# Substitutions in a nanobody against an iron-molybdenum cofactor biosynthesis domain

The target was a dinitrogenase iron-molybdenum cofactor biosynthesis domain-containing protein, or one domain of it: MKRIALSTFNNRISSRLDSADEIQILTLKDKLVKKTETIRIIPSSPLDKIQQILELNPDVLICGGLTQLCDSKLKNSKINVIPWVKGNTEEVLKEFIEGRLSETELTSEKIN

The starting binder was a nanobody (VHH): QVQLVESGGGVVQTGDSLMLSCTVSGHTDDVWLMGWFRQTPRKQREFVAAITLLNGTTIYGNSVKGRFTVSRDNAKNMVYLRMNSLKPEDTAVYFCAVSLRVTSTETEESVYDYWGQGTQVTVSS

The predicted pose of the binder on its target:
Amino acid sequence: MKRIALSTFNNRISSRLDSADEIQILTLKDKLVKKTETIRIIPSSPLDKIQQILELNPDVLICGGLTQLCDSKLKNSKINVIPWVKGNTEEVLKEFIEGRLSETELTSEKIN
Amino acid sequence: QVQLVESGGGVVQTGDSLMLSCTVSGHTDDVWLMGWFRQTPRKQREFVAAITLLNGTTIYGNSVKGRFTVSRDNAKNMVYLRMNSLKPEDTAVYFCAVSLRVTSTETEESVYDYWGQGTQVTVSS
Repeated sequence: MKRIALSTFNNRISSRLDSADEIQILTLKDKLVKKTETIRIIPSSPLDKIQQILELNPDVLICGGLTQLCDSKLKNSKINVIPWVKGNTEEVLKEFIEGRLSETELTSEKIN
Repeated sequence: QVQLVESGGGVVQTGDSLMLSCTVSGHTDDVWLMGWFRQTPRKQREFVAAITLLNGTTIYGNSVKGRFTVSRDNAKNMVYLRMNSLKPEDTAVYFCAVSLRVTSTETEESVYDYWGQGTQVTVSS
């Protein structure tokens, strides 16, 4: 099973990770949903928000833009980060499940 | 492990409205997508509408778009299909179905794992 976290705003991937106000976590077995959680991020500094995400300990984090500071902190963890993703949360999940999720412009346009 | 029961079917006149309900029980934590299908006197089931349980995203078949509305009440484990401006062509057995998988093919019968027994809707001229 994998825990897939998405940094979200209004059912979309937040454009910047440090401005996200929710994390949606899906526990998946292949394509099967086993659990869904929505966790509100406490308004705080960018680094405090990243620490909240680290404490959730997801296997994968799908997010939008990252500062160098946020990126550095995440690289010191075991989380597989897929950054610079945009679009509707559910469409992004579909692309991830099908193995088509990437940083490329084509994937972002399809998800949007 | 998921049981589905449709209700609300009946006989109505052209132009009337009707609301179908689907009660979902059992292990509902795993449900991703809930859909409505219908079977007319023709042999093939037709996709009608679907709604996701994460974000409430709705998908409609072309023949019902603008007339039908799918909605949900997660607290009651219920899904609804409100059918407005009914036509004789809408006469069918309506089935509720659920999918446990994240999928791009929400309109295909094959992605739905559990099905109800159906409820008859008949629209008179």

Numbering runs sequentially along each chain and follows no antibody scheme. The site combined a target strand (L32 to T36), the loop residue K31 just before it, and a helix carrying E90, L93, K94 and I97. The nanobody's CDR1 and CDR3 loops each reached both strand and helix, while CDR2 gathered around target E90.

All structures and effects were computed, not measured, with each outcome resting on how a model rated the predicted interface. Every variant was built from the best design so far, the incumbent, and compared with it.

## R101F

Binder R101, in CDR3, rested against target L32. The binder bearing R101F was predicted to stick to the target far worse than the incumbent. No reliable pose emerged, and the one original contact did not explain so large a loss. The starting design stayed.

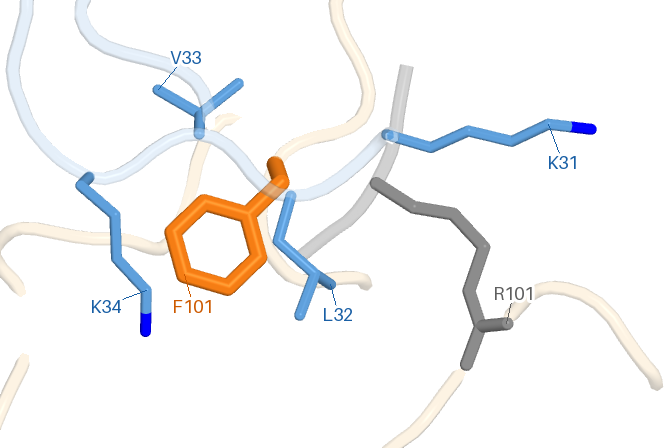
R101F overlaid on the earlier pose, with the old side chain gray, the new one orange, and target K31, L32, V33 and K34 blue. These views use one predicted model apiece and draw its polar contacts as dashes; the text goes by what most predictions agree on, which may be fewer bonds.

## G56S+V102P

G56 in CDR2 only grazed target E90, while V102 in CDR3 lay against target L93, K94 and I97 and shared a backbone hydrogen bond with K31. What the pair did was sharply reduce predicted binding, leaving no dependable pose. Proline lacks an amide hydrogen and restricts the backbone, so it may have disrupted the pairing with K31, though G56S could also have contributed.

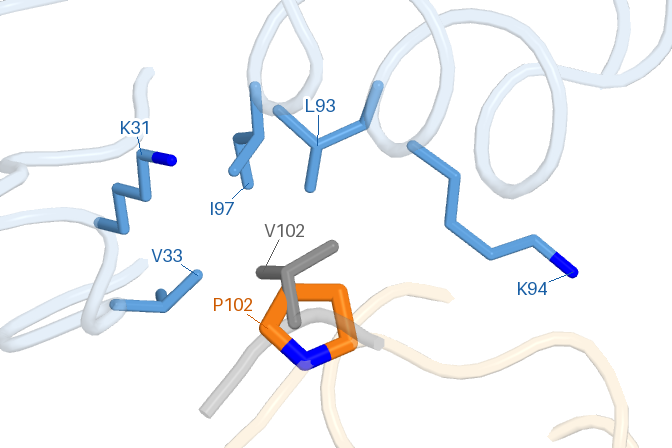
V102P with target K31, V33, L93, K94 and I97.

## D29V+V102I

D29 in CDR1 brushed target K34, and binder V102 again supplied its helix contacts and its bond to K31. These substitutions enhanced predicted affinity, and the variant became the incumbent.

V29 packed against target K34. I102 kept the valine's contacts and also reached target L28 and V33, suggesting that its extra carbon filled hydrophobic space between strand and helix. Binder D30 traded its packing on K34 for a hydrogen bond to the target T36 backbone, and binder L54 settled against E90. Neither substitution was tested alone, so the credit belonged to the pair.

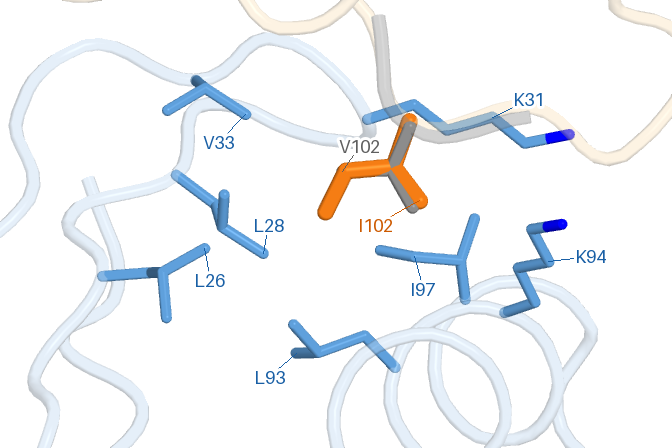
V102I among target L26, L28, K31, V33, L93, K94 and I97.

## V29F+L54F

Binder V29 leaned on target K34, and L54 in CDR2 met target E90 through packing and a backbone hydrogen bond. Relative to the incumbent, the two phenylalanines made the modelled interaction much weaker. The binder could not be placed with confidence, perhaps because one or both rings were too bulky.

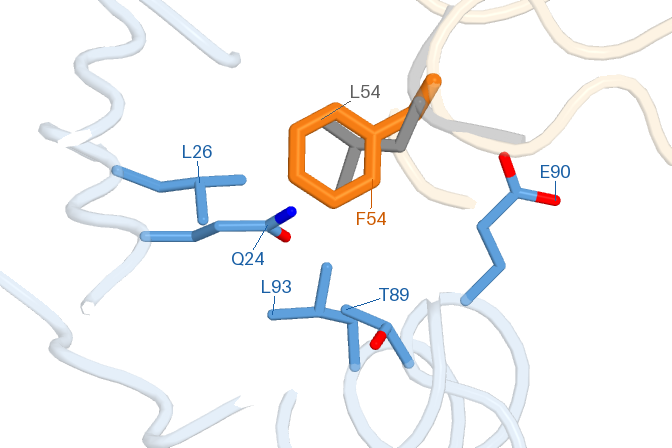
L54F near target Q24, L26, T89, E90 and L93.

## W32V+N55D

W32 in CDR1 spanned target L26, V33, E90 and L93. N55 in CDR2 touched target N11 and E90, hydrogen bonding to T89 and, through backbone, to E90. Scoring W32V+N55D suggested far poorer binding, with no trustworthy pose. Valine offers much less surface than tryptophan, and aspartate would bring negative charge beside E90. Either could have been responsible.

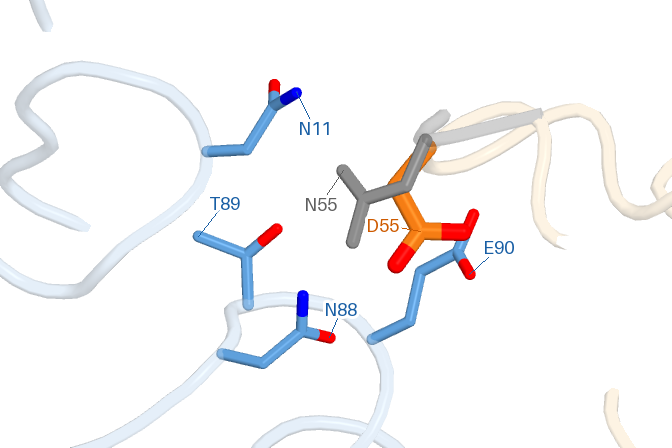
N55D overlaid on the earlier pose, with target N11, N88, T89 and E90.

## L100I+R101Y

In CDR3, L100 touched target L32 and paired its backbone with that of V33, while R101 lay along target K31 and L32. The binder bearing both substitutions was predicted to stick worse than the incumbent.

Both new side chains kept those packing partners, but the bond from position 100 to V33 disappeared, and binder D30 formed one instead. Binder I102 also lost touch with target L28 and K94, so CDR3 may have shifted to a poorer fit.

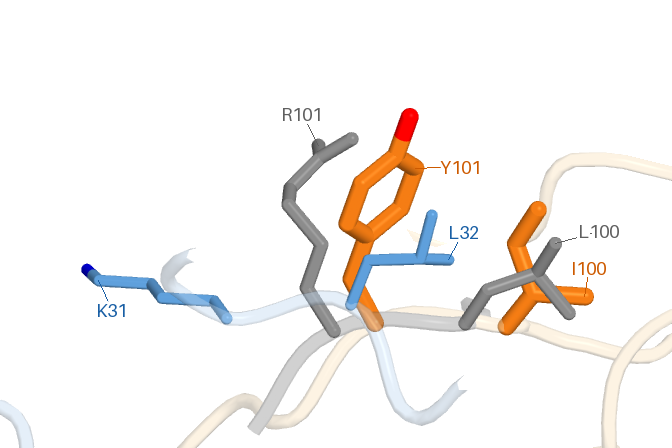
L100I+R101Y beside target K31 and L32.

## T57L

T57 in CDR2 hydrogen bonded to target E90. What T57L did, basically, was cut predicted binding severely, and the pose became uncertain. Leucine is larger and has no hydroxyl to offer a carboxylate, so the result suggested that this small polar contact mattered.

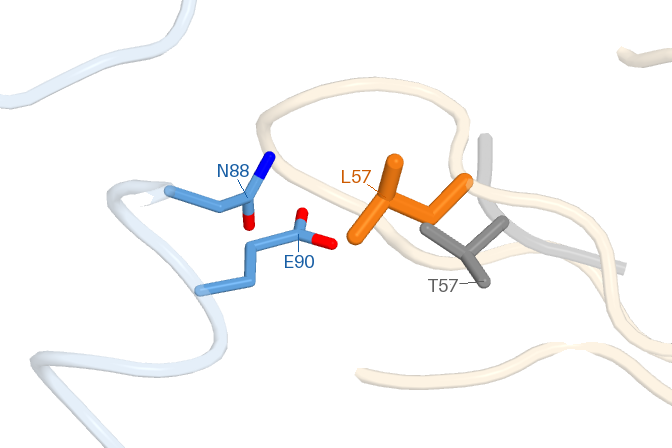
T57L with target N88 and E90.

## I102W

Binder I102 sat among target L28, V33, L93, K94 and I97, its backbone bonded to K31. The I102W substitution greatly reduced computed affinity and gave no convincing pose. A space that suited isoleucine was probably too tight for tryptophan's rigid double ring.

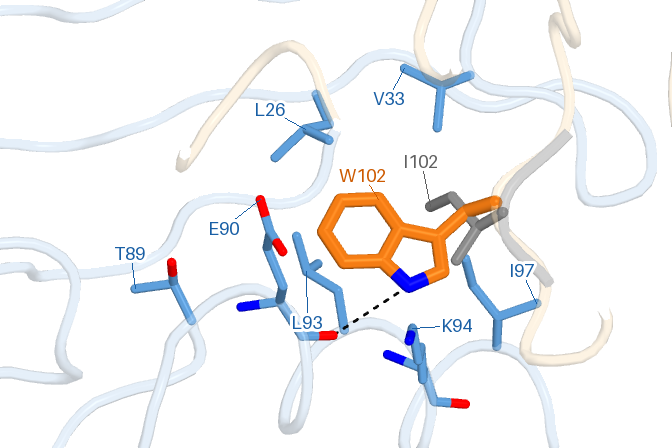
I102W with target L26, V33, T89, E90, L93, K94 and I97.

## I102L+S104R

Binder I102 bridged strand and helix, while nearby S104 scarcely reached target K94. Relative to the incumbent, I102L+S104R made the predicted interaction weaker.

L102 kept target L28, V33, I97 and the K31 bond but lost L93 and K94. R104 formed salt bridges with target E91 and E95, yet also approached the target's positively charged R100. Poorer helix packing, repulsion or both may have outweighed the new bridges.

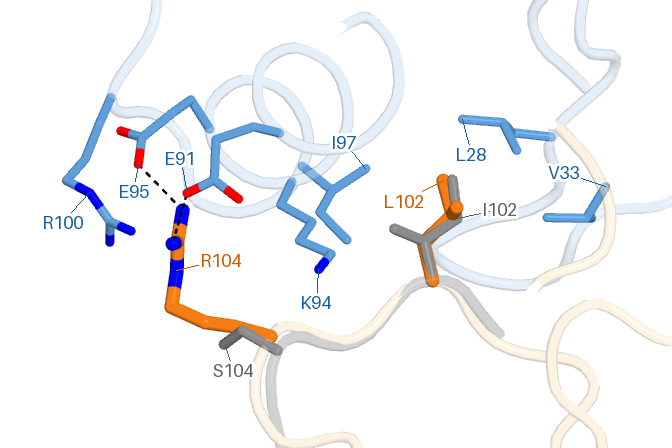
I102L+S104R with target L28, V33, E91, K94, E95, I97 and R100.

## L100S

Binder L100 packed against target L32 and held a backbone hydrogen bond with V33. Scoring L100S suggested essentially unchanged binding, and the incumbent stayed. Serine gave up the L32 contact but kept the bond, implying that the leucine side chain added little.

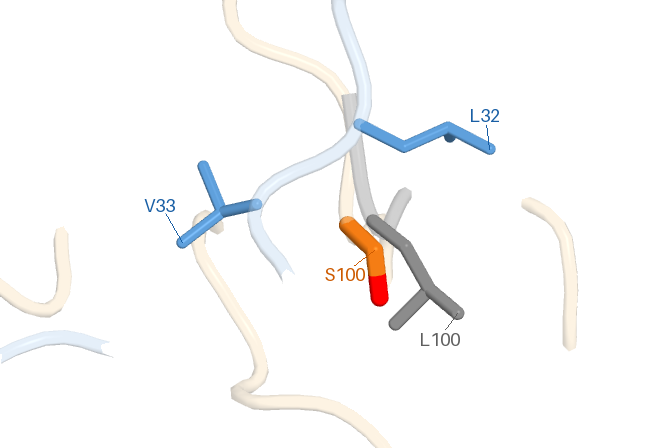
L100S beside target L32 and V33.

## L54R

Binder L54 rested on target E90 and made a backbone hydrogen bond to it. The binder bearing L54R was predicted to hold the target far less well than the incumbent, and no reliable pose was found. A positive charge near a glutamate can look attractive, but this position may have depended on leucine's size and nonpolar shape.

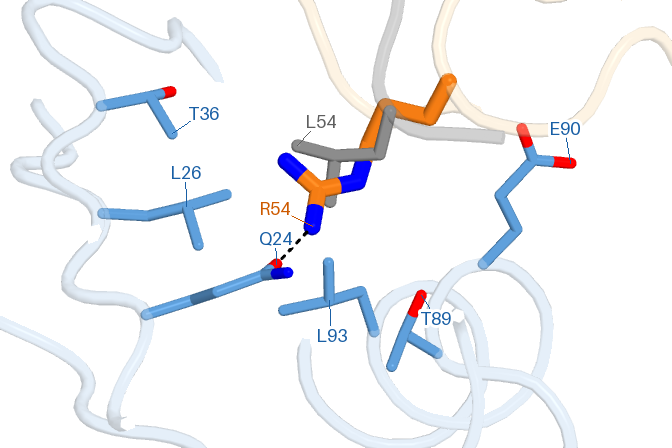
L54R near target Q24, L26, T36, T89, E90 and L93.

## L54D

The same CDR2 leucine, lying against target E90, next became aspartate. The effect was a steep drop in predicted binding, again without a settled pose. Repulsion from E90 was plausible, but since arginine also fared badly, losing the leucine's fit was the simpler shared explanation.

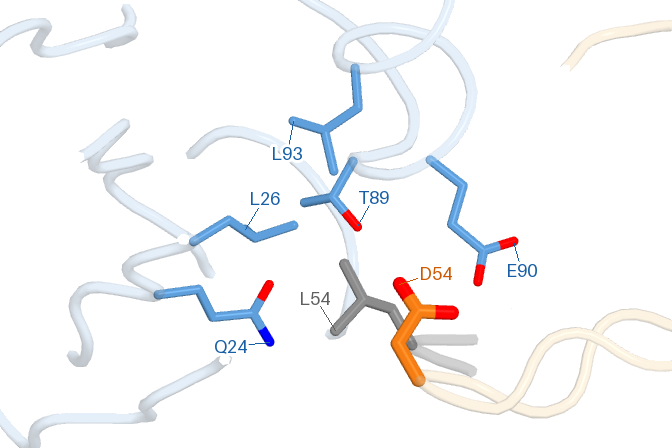
L54D overlaid on the earlier pose, with target Q24, L26, T89, E90 and L93.

## L100F

Binder L100, next to target L32 and V33, was exchanged for an aromatic residue. The L100F substitution was roughly neutral for predicted affinity and was not kept. F100 preserved both the L32 packing and the V33 backbone bond, although binder W32 lost contact with target L93. Together with the serine result, this suggested a position tolerant of quite different side chains.

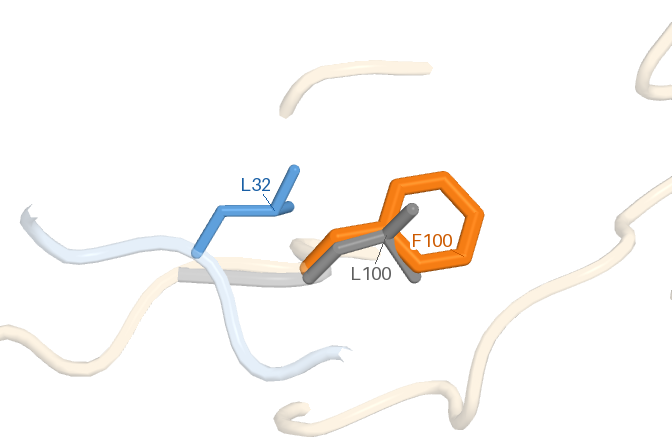
L100F beside target L32.

## W32L+R101S

Binder W32 covered target L26, V33, E90 and L93, and binder R101 lay against K31 and L32. Relative to the incumbent, shrinking both made the computed interaction far weaker, with no credible pose. Lost packing in two loops at once was a likely cause, though their shares could not be separated.

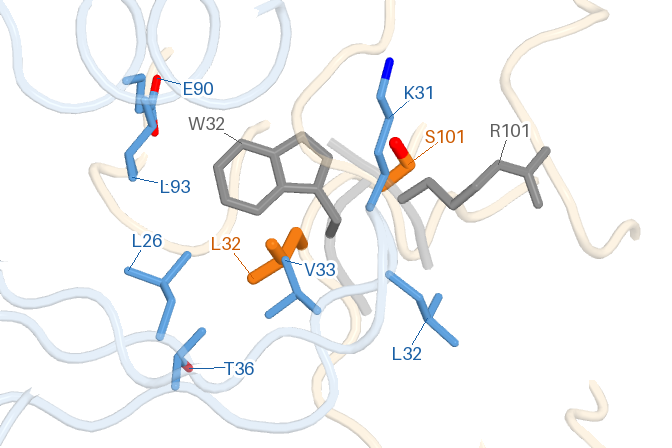
W32L+R101S with target L26, K31, L32, V33, T36, E90 and L93.

## V29I+R101G

Binder V29 contacted target K34, and binder R101 contacted K31 and L32. Scoring V29I+R101G suggested poorer binding.

Both new residues only skimmed the target. Binder L100 lost its bond to V33 and W32 lost L93, while binder D30 swapped its T36 hydrogen bond for packing and a salt bridge with K34. Glycine may have loosened CDR3 along the strand, but V29I could have shared the blame.

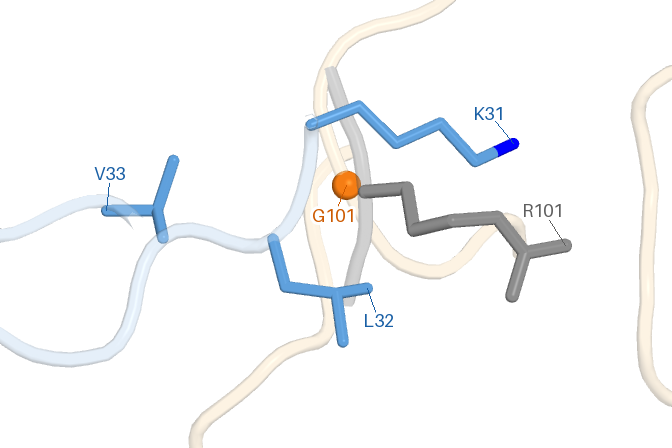
R101G beside target K31, L32 and V33.

## T52G+R101L

T52 in CDR2 both touched and hydrogen bonded to target E90, while binder R101 rested on K31 and L32. The binder bearing T52G+R101L was expected to stick far worse than the incumbent, and its placement was uncertain. Removing a hydroxyl from beside E90 may have hurt, as T57L had suggested, but replacing R101 was a plausible cause too.

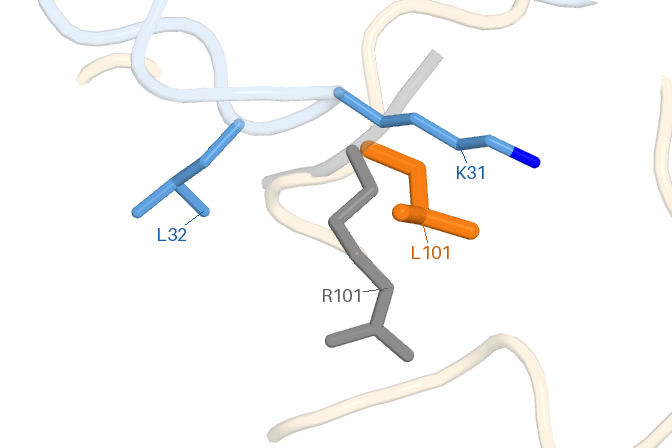
R101L overlaid on the earlier pose, with target K31 and L32.

## L54D+E106I

Binder L54 sat against target E90, and E106 in CDR3 formed a salt bridge with target K94. What this pair did was greatly reduce modelled binding, leaving no dependable pose. Isoleucine cannot form that bridge, but L54D alone had already caused a large loss, so the variant revealed little about E106.

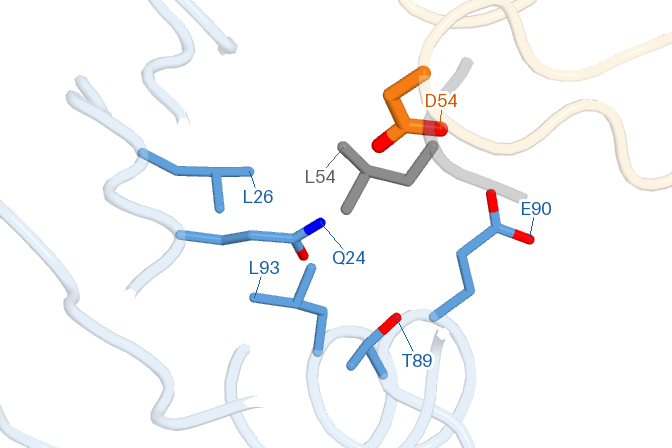
L54D overlaid on the earlier pose, near target Q24, L26, T89, E90 and L93.

## L53G+S99I

L53 in CDR2 made only glancing contact with target T36 and E90, and S99 in CDR3 had no consistent target partner. The substitutions enhanced predicted affinity and were carried forward in the new incumbent.

Neither G53 nor I99 steadily touched the target, though binder W32 gained packing against target K94. The contacts did not fully explain the gain. One or both changes may have acted indirectly, by adjusting how the loops sat.

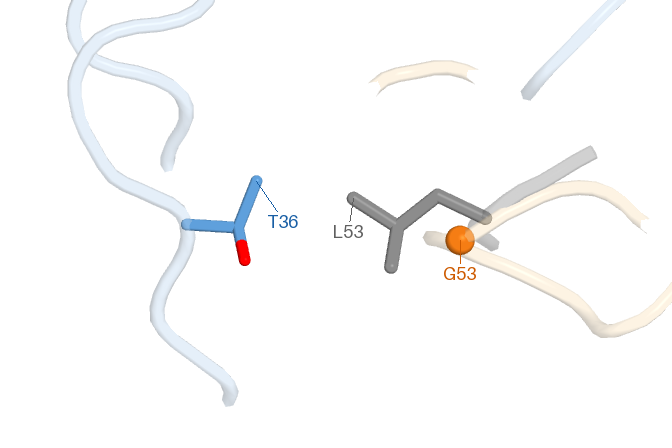
L53G with target T36.

## D30E

In the new incumbent, D30 in CDR1 packed against target K35. Relative to that design, D30E made the predicted interaction stronger, and it was kept.

E30 paired its backbone with target V33, packed against V33 and K35, and hydrogen bonded to both the backbone and side chain of T36. Binder V29 gained contacts with target L32 and K34, while binder L100 lost its hold on L32 and V33, and I102 lost L93. With the charge unchanged, glutamate's extra reach probably let CDR1 take over more of the strand from CDR3.

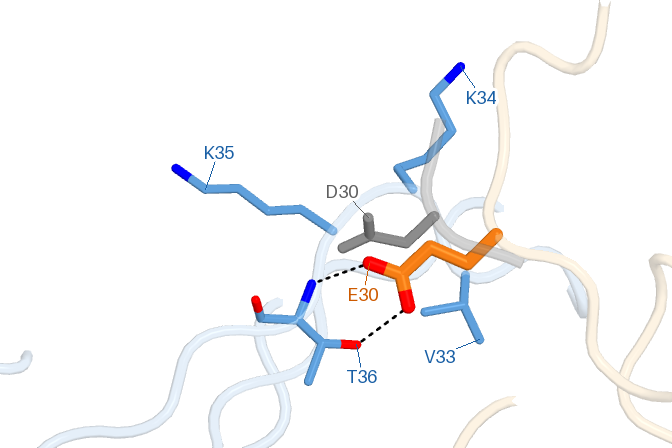
D30E with target V33, K34, K35 and T36.

## The resulting design: D29V+D30E+L53G+S99I+V102I

The best design overall was predicted to bind far better than the starting nanobody, and its interface was modelled with confidence.

Its sequence was: QVQLVESGGGVVQTGDSLMLSCTVSGHTVEVWLMGWFRQTPRKQREFVAAITGLNGTTIYGNSVKGRFTVSRDNAKNMVYLRMNSLKPEDTAVYFCAVILRITSTETEESVYDYWGQGTQVTVSS

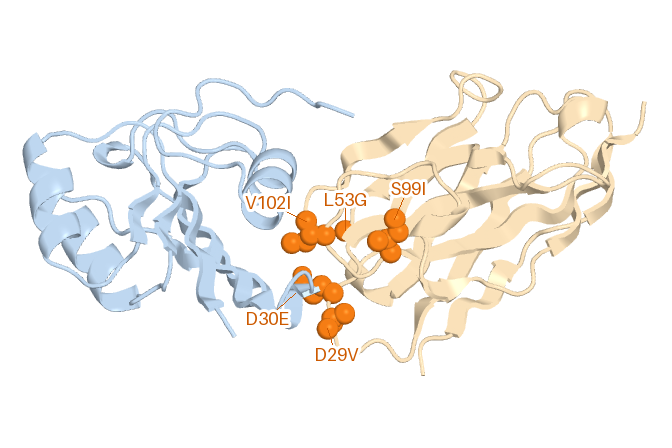
The whole final complex, with the target pale blue, the binder pale orange and the side chains that differ from the start as orange spheres.

## What this target wants from a binder

Around target E90, the predictions favored keeping the binder's small, neutral hydrogen bonders T52, N55 and T57, with leucine at 54. The clearest evidence came from positions 54 and 57, where single substitutions caused large predicted losses.

Between strand and helix, they favored a medium-sized, branched hydrophobic residue at binder position 102, with its backbone bonded to target K31. Isoleucine served in the best design, whereas variants carrying leucine, proline or tryptophan fell behind. Binder W32 supplied broad aromatic packing and E106 a salt bridge to target K94, although neither was changed alone.

Along the strand, they favored glutamate at binder position 30 to reach target T36, accompanied by valine at 29 and arginine at 101. Position 100 accepted serine or phenylalanine. G53 and I99 helped as a pair without steady target contacts, so residues just outside the interface also deserve attention.

The predictions argued against a charge of either sign at binder position 54, leucine in place of the hydroxyl-bearing T57, and a bulky ring at 102. Every variant that shrank W32 or replaced R101 was also predicted to bind less well, making both sensible residues to preserve.